# Nanobody substitutions against Simkania Protein C10

The target is Protein C10 from Simkania: MSELVQAQTEIFALLKQKEEQLSKIRASAEPLIEKWQKFLGVILPIQIMIIRKYGYAGNQKGLAEFNEKLVKEAQTNPELKKLNEDKWLYLFKTTFGLKEVKSISLEEAQKMTSEIADAMTSEEFLQKIDEVMSNIQEGSMLERRQRLLDVLLPVQMEVMERYGFPGEEGYVQAQRAMMDFFFDPVVIEAAQRAQDTIFKRAKLMG

The starting nanobody is: DVQLQASGGGSVQAGGSLRLSCVASQNIENMFDVGWYRQVPGSQRERVALIVRDFTLYAGSVEGRFTISRDNAKNSIYLQMNNLKPEDSAVYYCRASNSVVYWGQGTQVTVSS

Predicted complex (target, then binder):
């Protein structure tokens, strides 16, 4: 049995123990986008705990390395591929009421991420950030972060829609699909460049 | 499933005004976004005006000239278009979204120089 099959089996078993918590997310009146954030708070600690047992760092870099090996081995390991697909379908049905899990190619992920980064860092949109932030005190980091995320969301979603991810369902699907590529240098560079630029503009960088 | 019916398009001279209306078949109060997009043949559909949560986004080319509004009691979305230019000629589509996106059938706006 592949170590990746063992790790995913353990992860899936622990996630099934969170079914009541995930079902409460589904049952809430919140938009799918807010449910996605709560969902991450449930699944990421479990994933990090298990990958540490298998020698990966207990952080985002270790999770990215684990996901890279998972994606690559699944291409030639049907058991691993099915296990991972079954896990995500279970999670999506239980947490969001979604019947399918969409994917994206590496090429499309690179293009989509780059287009999002370009849109977020355009001078026109940076001026919109300035406008929204003008009524918030500079030291109010939580409020500034929340407003920044609110302003950026429609920009992200317009690009995601062009890549086949429309609406709030599309947002959730795109976010999951991009998890497969957080190891890729092109994806990382685009995301980091955008974050650095918009956080500096919103005065969220020290 | 939400159906959107756009109306109010037509022909007008440059400098004129038109008011577009869109009636939804269901309540739009809880939609994630509502708004108007436009498309000329051979181009992608582009955002004109969008109400998202508590703020509004306009395309730069229409800011100051167009005003989006909504009337939740009438399940309606409006676009007041003033000082129209030939470049504003397009099919205008109303849109609403929640978990998925809903589009109206479109209404033609033609601005003569």
């Amino acid at each position: 049995m592949s170590e990746l099959v063992q790790a995913q089996t353990e992860i899936f078993a622990l996630l099934k123990q969170k079914e009541e918590q995930l079902s409460k997310i589904r049952a809430s009146a919140e938009p799918l986008i807010e449910k996605w954030q709560k969902f991450l708070g449930v699944i990421l600690p479990i994933q990090i705990m298990i990958i540490r047992k298998y020698g990966y760092a207990g952080n985002q870099k270790g999770l990215a390395e684990f996901n890279e090996k998972l994606v690559k081995e699944a291409q030639t390991n049907p058991e691993l591929k099915k296990l991972n697909e079954d896990k995500w379908l279970y999670l999506f049905k239980t947490t969001f009421g979604l019947k399918e899990v969409k994917s994206i190619s590496l090429e499309e992920a690179q293009k989509m991420t780059s287009e999002i980064a370009d849109a977020m860092t355009s001078e026109e949109f940076l001026q919109k950030i300035d406008e929204v932030m003008s009524n918030i005190q500079e030291g109010s980091m939580l409020e500034r972060r929340q407003r920044l995320l609110d302003v950026l969301l429609p920009v992200q979603m317009e690009v995601m829609e062009r890549y086949g991810f429309p609406g709030e369902e599309g947002y959730v699907q795109a976010q999951r699909a991009m998890m497969d590529f957080f190891f890729d240098p092109v994806v990382i560079e685009a995301a980091q460049r955008a974050q650095d630029t918009i956080f500096k503009r919103a005065k969220l960088m020290g | 499933d939400v159906q959107l019916q756009a109306s109010g398009g037509g022909s007008v001279q440059a400098g004129g005004s038109l008011r577009l209306s869109c009636v939804a078949s269901q309540n739009i109060e809880n939609m994630f976004d509502v708004g108007w997009y436009r498309q000329v043949p051979g181009s992608q559909r582009e955002r004109v005006a969008l109400i998202v949560r508590d703020f509004t986004l306009y395309a730069g080319s229409v800011e100051g000239r167009f005003t989006i509004s909504r009337d939740n009691a009438k399940n309606s979305i409006y676009l007041q278009m003033n000082n129209l230019k030939p470049e504003d000629s397009a099919v205008y589509y109303c849109r609403a979204s929640n978990s998925v996106v809903y589009w109206g059938q479109g209404t033609q706006v033609t601005v003569s120089s």

Every structure and outcome here is a computed prediction, and none comes from a binding measurement.

## D33->F + F55->V

Q: The starting nanobody is the first reference. Its D33 in CDR1 has no steady target contact, while F55 in CDR2 rests on target D150, V151 and P154. What does D33->F + F55->V do?

A: The mutant comes out far behind in the prediction, with no reliable binding pose. Neither substitution can be blamed from this pair alone.

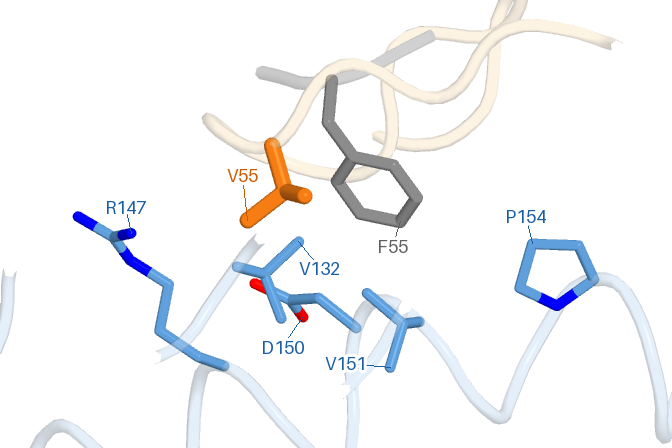
F55->V is shown with target V132, R147, D150, V151 and P154, the old side chain in gray, the new in orange and the target residues in blue. In every panel, a dashed line is a polar contact in that particular model; only those that persist from model to model count as bonds in the text.

## D33->F

Q: How does D33->F fare by itself, replacing that unengaged CDR1 aspartate?

A: It is predicted to diminish binding, though less than the pair. The ring reaches target P154 and M157, but binder F32 loses target M157 and E168, and binder N98 loses its backbone hydrogen bond to E168. The ring may compete with its neighbor for space.

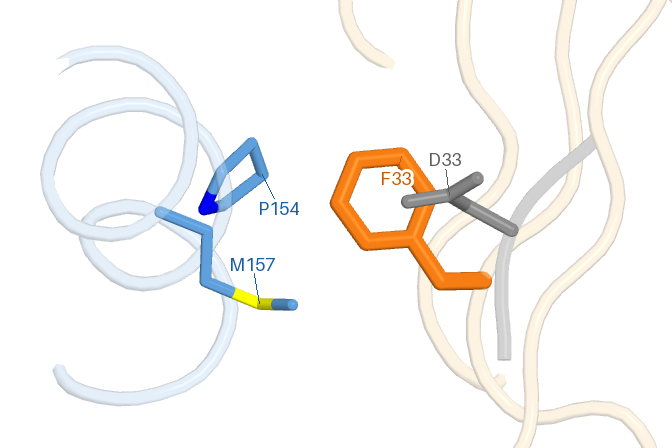
D33->F is shown with target P154 and M157.

## V52->A + V101->S

Q: Binder V52 in CDR2 leans on target P154, and V101 in CDR3 on target P166. What follows from V52->A + V101->S?

A: This mutant comes out ahead in the prediction and becomes the reference. Both proline contacts survive, S101 adds a hydrogen bond to target E161, and binder L50 settles onto P154 as binder L57 leaves it. A hydroxyl plausibly suits the acidic neighbor, but either substitution could be responsible.

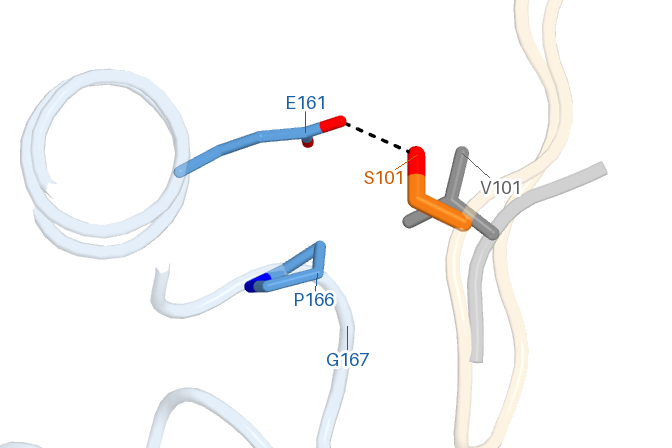
V101->S is shown with target E161, P166 and G167.

## N98->G

Q: Binder N98 in CDR3 shares a backbone-to-backbone hydrogen bond with target E168. What happens with N98->G?

A: Predicted binding is essentially unchanged, and the reference stays. Glycine makes the same bond, which needs no side chain.

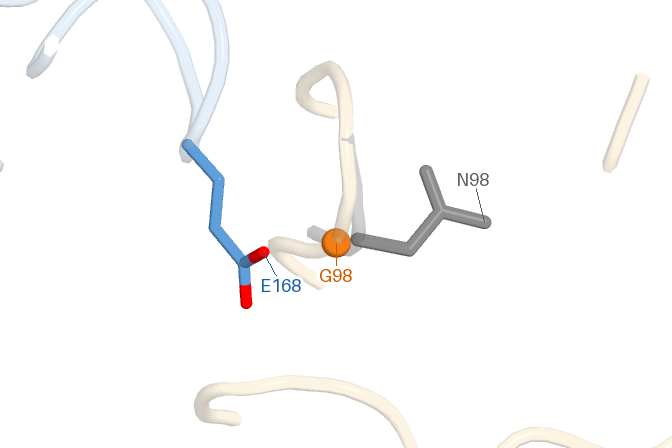
N98->G is shown with target E168.

## F32->W + S101->Y

Q: Binder F32 in CDR1 nestles against target L153, P154 and M157. S101 in CDR3 hydrogen-bonds to target E161 and touches P166. What about F32->W + S101->Y?

A: The pair is predicted to diminish binding sharply, leaving no dependable pose. Both substitutions add bulk, so crowding at either site is possible.

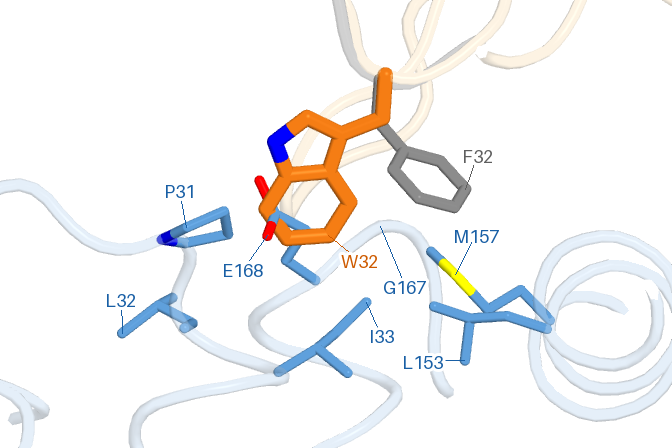
F32->W is overlaid on the reference pose with target P31, L32, I33, L153, M157, G167 and E168.

## L50->I + D54->E

Q: In CDR2, L50 touches target P154 and D54 forms a salt bridge with target R147. What does L50->I + D54->E bring?

A: It falls far behind in the prediction, and its placement is uncertain. Hydrophobicity and charge are preserved, suggesting that shape or reach matters at one or both positions.

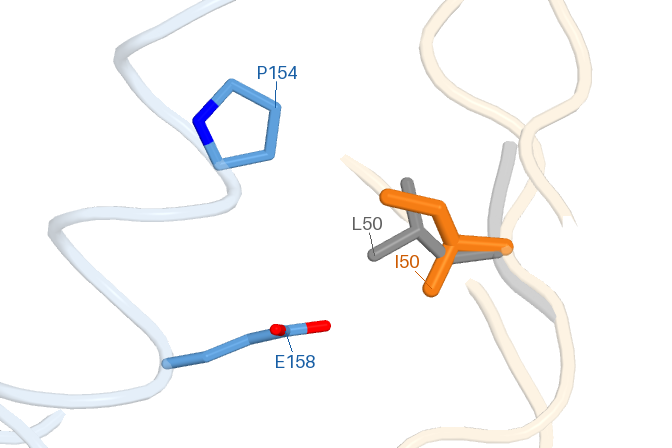
L50->I is overlaid on the reference pose with target P154 and E158.

## L50->K

Q: What if L50->K replaces the CDR2 leucine lying against target P154?

A: Predicted binding diminishes greatly, and no convincing complex forms. Although acidic target E158 is nearby, a charged side chain is probably a poor cover for the nonpolar proline ring.

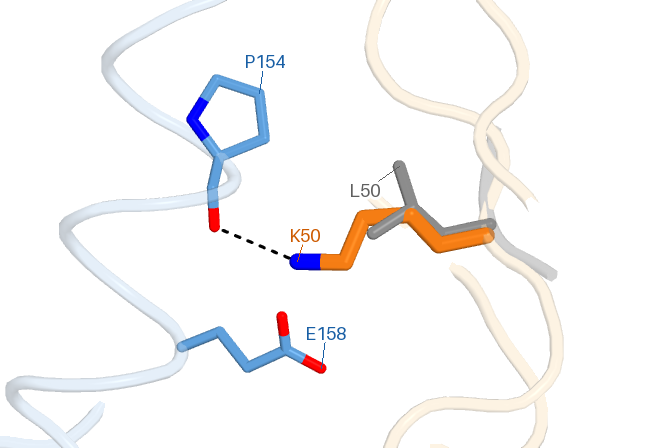
L50->K is shown with target P154 and E158.

## D54->Q

Q: Binder D54 in CDR2 pairs with target R147. How does D54->Q compare?

A: The prediction puts it far behind, without a settled pose. Neutral, longer glutamine cannot reproduce the salt bridge, which likely anchors this loop.

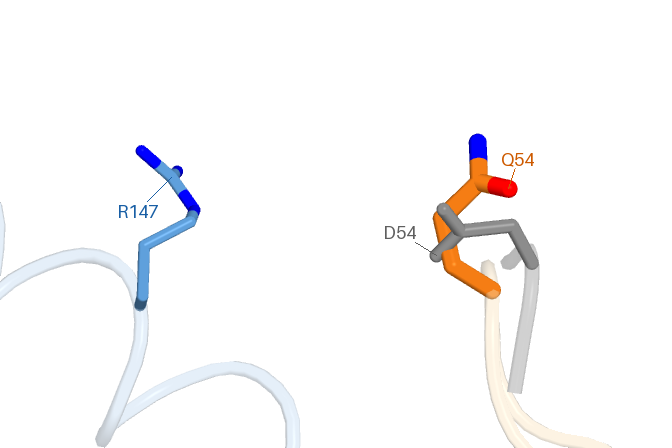
D54->Q is shown with target R147.

## N98->K

Q: Binder N98 in CDR3 holds the backbone of target E168. What is the effect of N98->K?

A: The mutant comes out behind in the prediction. The backbone bond remains, and no salt bridge to E168 appears. The contacts do not explain the decline.

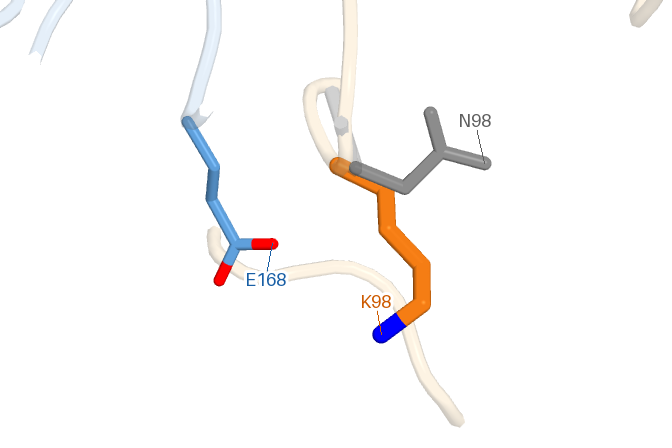
N98->K is shown with target E168.

## L57->I + S99->D

Q: L57 in CDR2 lies against target K128. S99 in CDR3 makes backbone hydrogen bonds with target E168 and E169 and presses against the latter. Where does L57->I + S99->D land?

A: Far behind in the prediction, with no trustworthy pose. Aspartate may fit poorly beside two glutamates, though the isoleucine could also contribute.

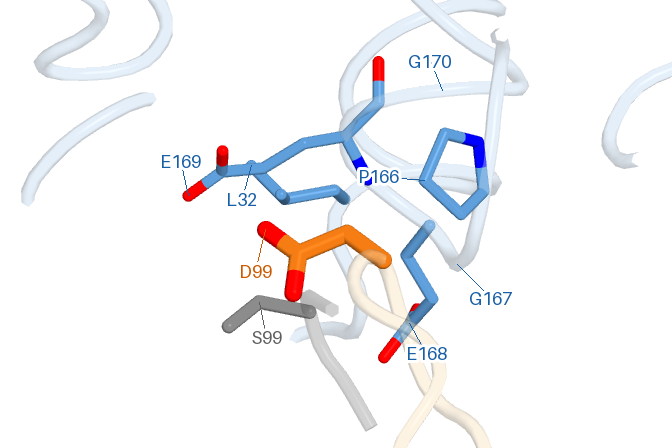
S99->D is overlaid on the reference pose with target L32, P166, G167, E168, E169 and G170.

## V100->K

Q: V100 in CDR3 only grazes the target loop from P166 to E169. What does V100->K do?

A: It is predicted to boost binding and joins the reference. Lysine merely brushes target G167 and E168, while binder R53 gains a contact with target D150. Longer-range attraction to the acidic loop may help, although no new salt bridge appears.

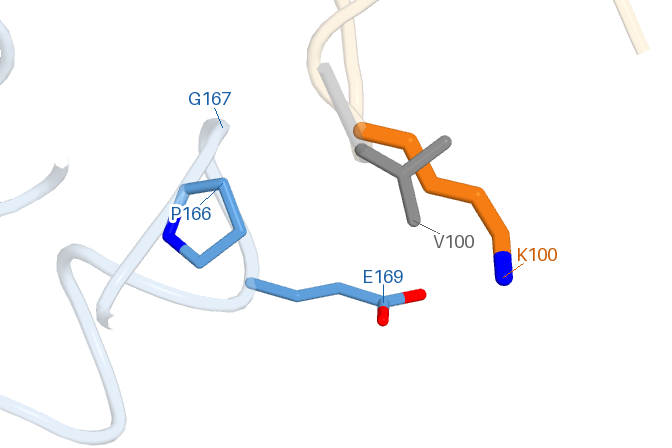
V100->K is shown with target P166, G167 and E169.

## F55->Y + K100->R

Q: F55 in CDR2 now rests on target D150 and V151, and K100 in CDR3 skims target G167 and E168. How does F55->Y + K100->R fare?

A: The pair greatly diminishes predicted binding, and no pose is reliable. Charge is preserved, so the added hydroxyl or the broader arginine tip may be hard to accommodate.

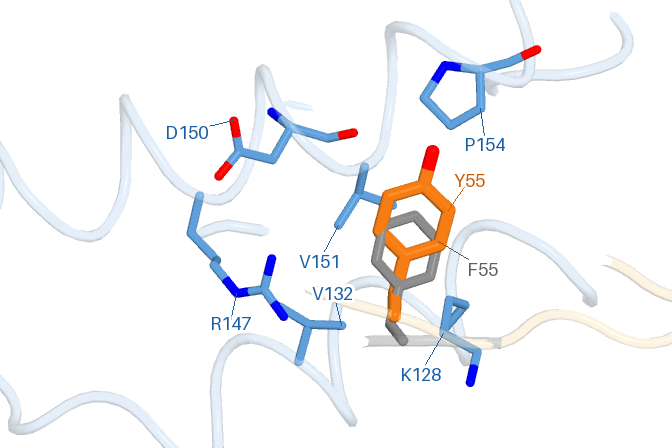
F55->Y is overlaid on the reference pose with target K128, V132, R147, D150, V151 and P154.

## D33->F on the current reference

Q: D33 in CDR1 makes only faint contact with target P154. What does D33->F do in this background?

A: It comes out far behind in the prediction. The ring again meets target P154 and M157, and binder F32 and R53 gain target I33 and E34, respectively. However, binder A52 loses P154, and binder E63 approaches the like-charged target E131. As before, the ring seems to win contacts by disturbing others.

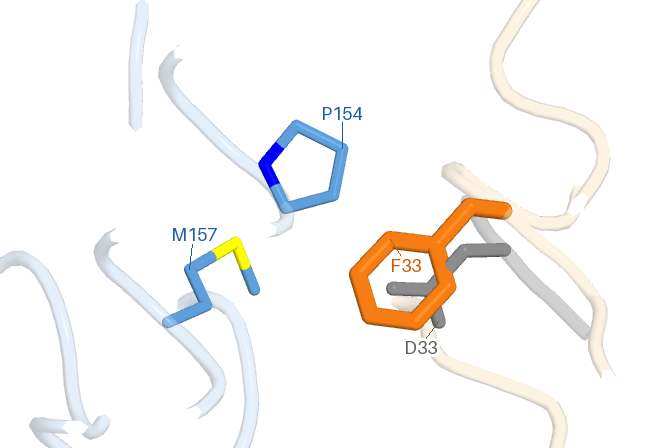
D33->F is shown with target P154 and M157.

## L50->V + S97->D

Q: L50 in CDR2 covers target P154, while S97 in CDR3 scarcely reaches target M157. What comes of L50->V + S97->D?

A: Binding is predicted to diminish steeply, with no clear pose. Valine may be too short, or aspartate unwelcome beside methionine; the pair cannot separate these explanations.

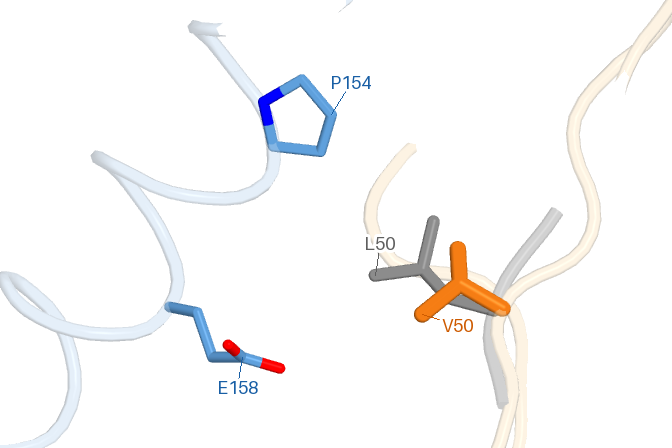
L50->V is overlaid on the reference pose with target P154 and E158.

## F55->Y + S101->V

Q: F55 in CDR2 contacts target D150 and V151, and S101 in CDR3 engages target E161 and P166. What about F55->Y + S101->V?

A: This mutant lands far behind in the prediction. Y55 keeps only V151, and V101 touches both partners without the hydrogen bond. Binder D54 loses its salt bridge to target R147, and framework W103 its hydrogen bond to target E161. These polar losses probably matter, whichever substitution causes them.

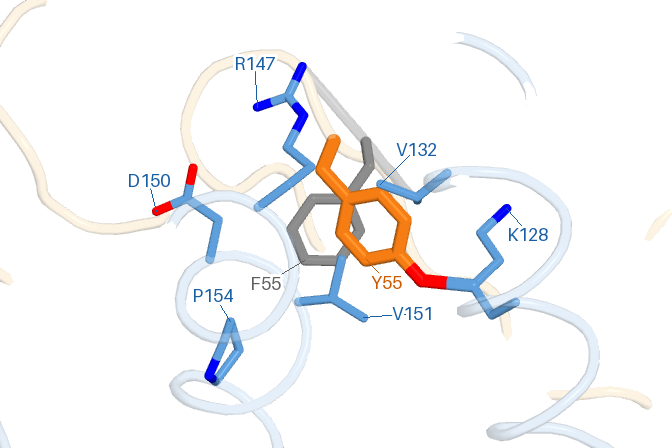
F55->Y is shown with target K128, V132, R147, D150, V151 and P154.

## L50->F + T56->V

Q: In CDR2, L50 sits on target P154 and T56 makes a backbone hydrogen bond to target K128. How does L50->F + T56->V compare?

A: It is predicted to diminish binding heavily and cannot be placed with confidence. Phenylalanine may crowd the proline, or losing the threonine hydroxyl may unsettle the loop.

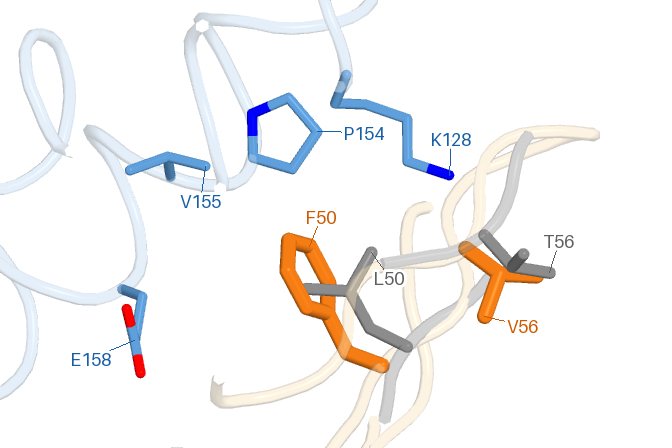
L50->F + T56->V is shown with target K128, P154, V155 and E158.

## F55->V + A59->P

Q: Also in CDR2, F55 lies on target D150 and V151, while A59 just brushes target E124. What follows from F55->V + A59->P?

A: The mutant comes out ahead in the prediction and becomes the reference. Valine keeps both contacts, and proline remains at the edge of E124. Proline might stiffen the backbone, but neither substitution is isolated. F55->V deepened the predicted loss alongside D33->F, so its effect appears to depend on context.

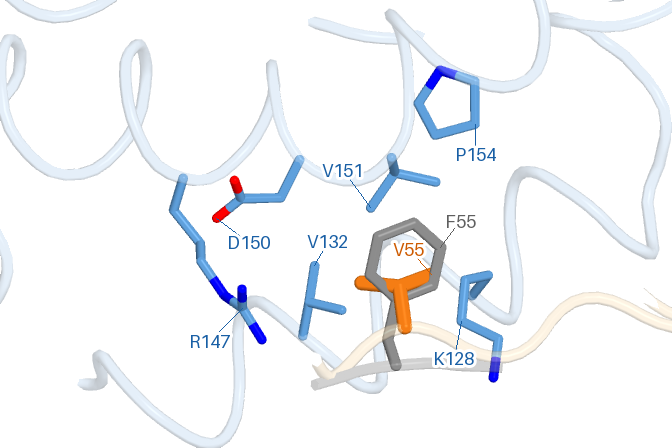
F55->V is shown with target K128, V132, R147, D150, V151 and P154.

## S99->K

Q: S99 in CDR3 pairs its backbone with target E168 and E169. What happens with S99->K?

A: Predicted binding diminishes drastically, and no credible pose emerges. Mutants with either charge here fare poorly, suggesting that close backbone pairing favors a small, neutral residue.

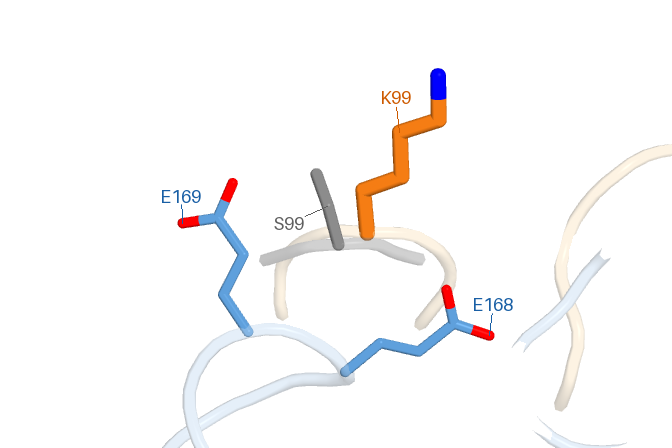
S99->K is overlaid on the reference pose with target E168 and E169.

## The final design

The best design carries V52->A + F55->V + A59->P + V100->K + V101->S. It comes out far ahead of the starting nanobody in the prediction, with a confidently modelled interface.

Its sequence is: DVQLQASGGGSVQAGGSLRLSCVASQNIENMFDVGWYRQVPGSQRERVALIARDVTLYPGSVEGRFTISRDNAKNSIYLQMNNLKPEDSAVYYCRASNSKSYWGQGTQVTVSS

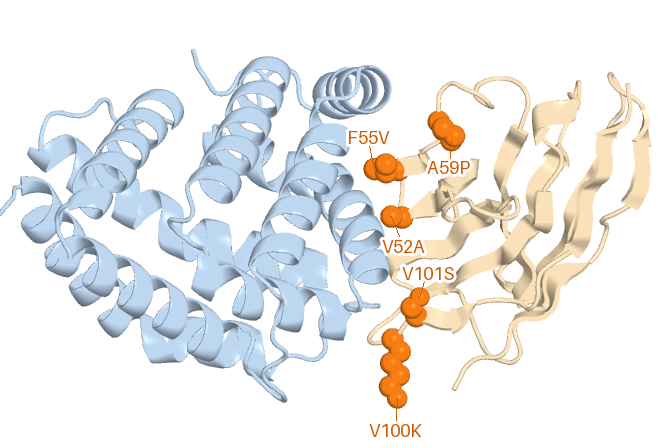
The final complex shows the target in pale blue and the binder in pale orange, with side chains that differ from the start as orange spheres.

## What this target wants from a binder

The predictions favor closely fitted nonpolar side chains against the target's helical surface. Binder F32 covers target I33, L153, P154 and M157. Binder L50 and A52 share target P154, and binder V55 meets target D150 and V151.

Polar contacts surround this patch. Binder D54 pairs with target R147, framework Y37 and R47 engage target E158, and binder R95, S101 and W103 converge on target E161. Binder N98 and S99 bond to the backbone of the target's E168 and E169. In the binder's CDR3, the predictions favor asparagine or glycine at 98, a small neutral residue at 99, lysine at 100 and probably a small hydrogen-bond donor at 101.

They disfavor phenylalanine at binder position 33, glutamine at 54, and lysine at 50, 98 or 99, so a nearby target acid is not reason enough to add positive charge. Every mutant that replaces L50 or carries W32, Y55 or Y101 also falls far behind, although nearly all that evidence comes from paired substitutions.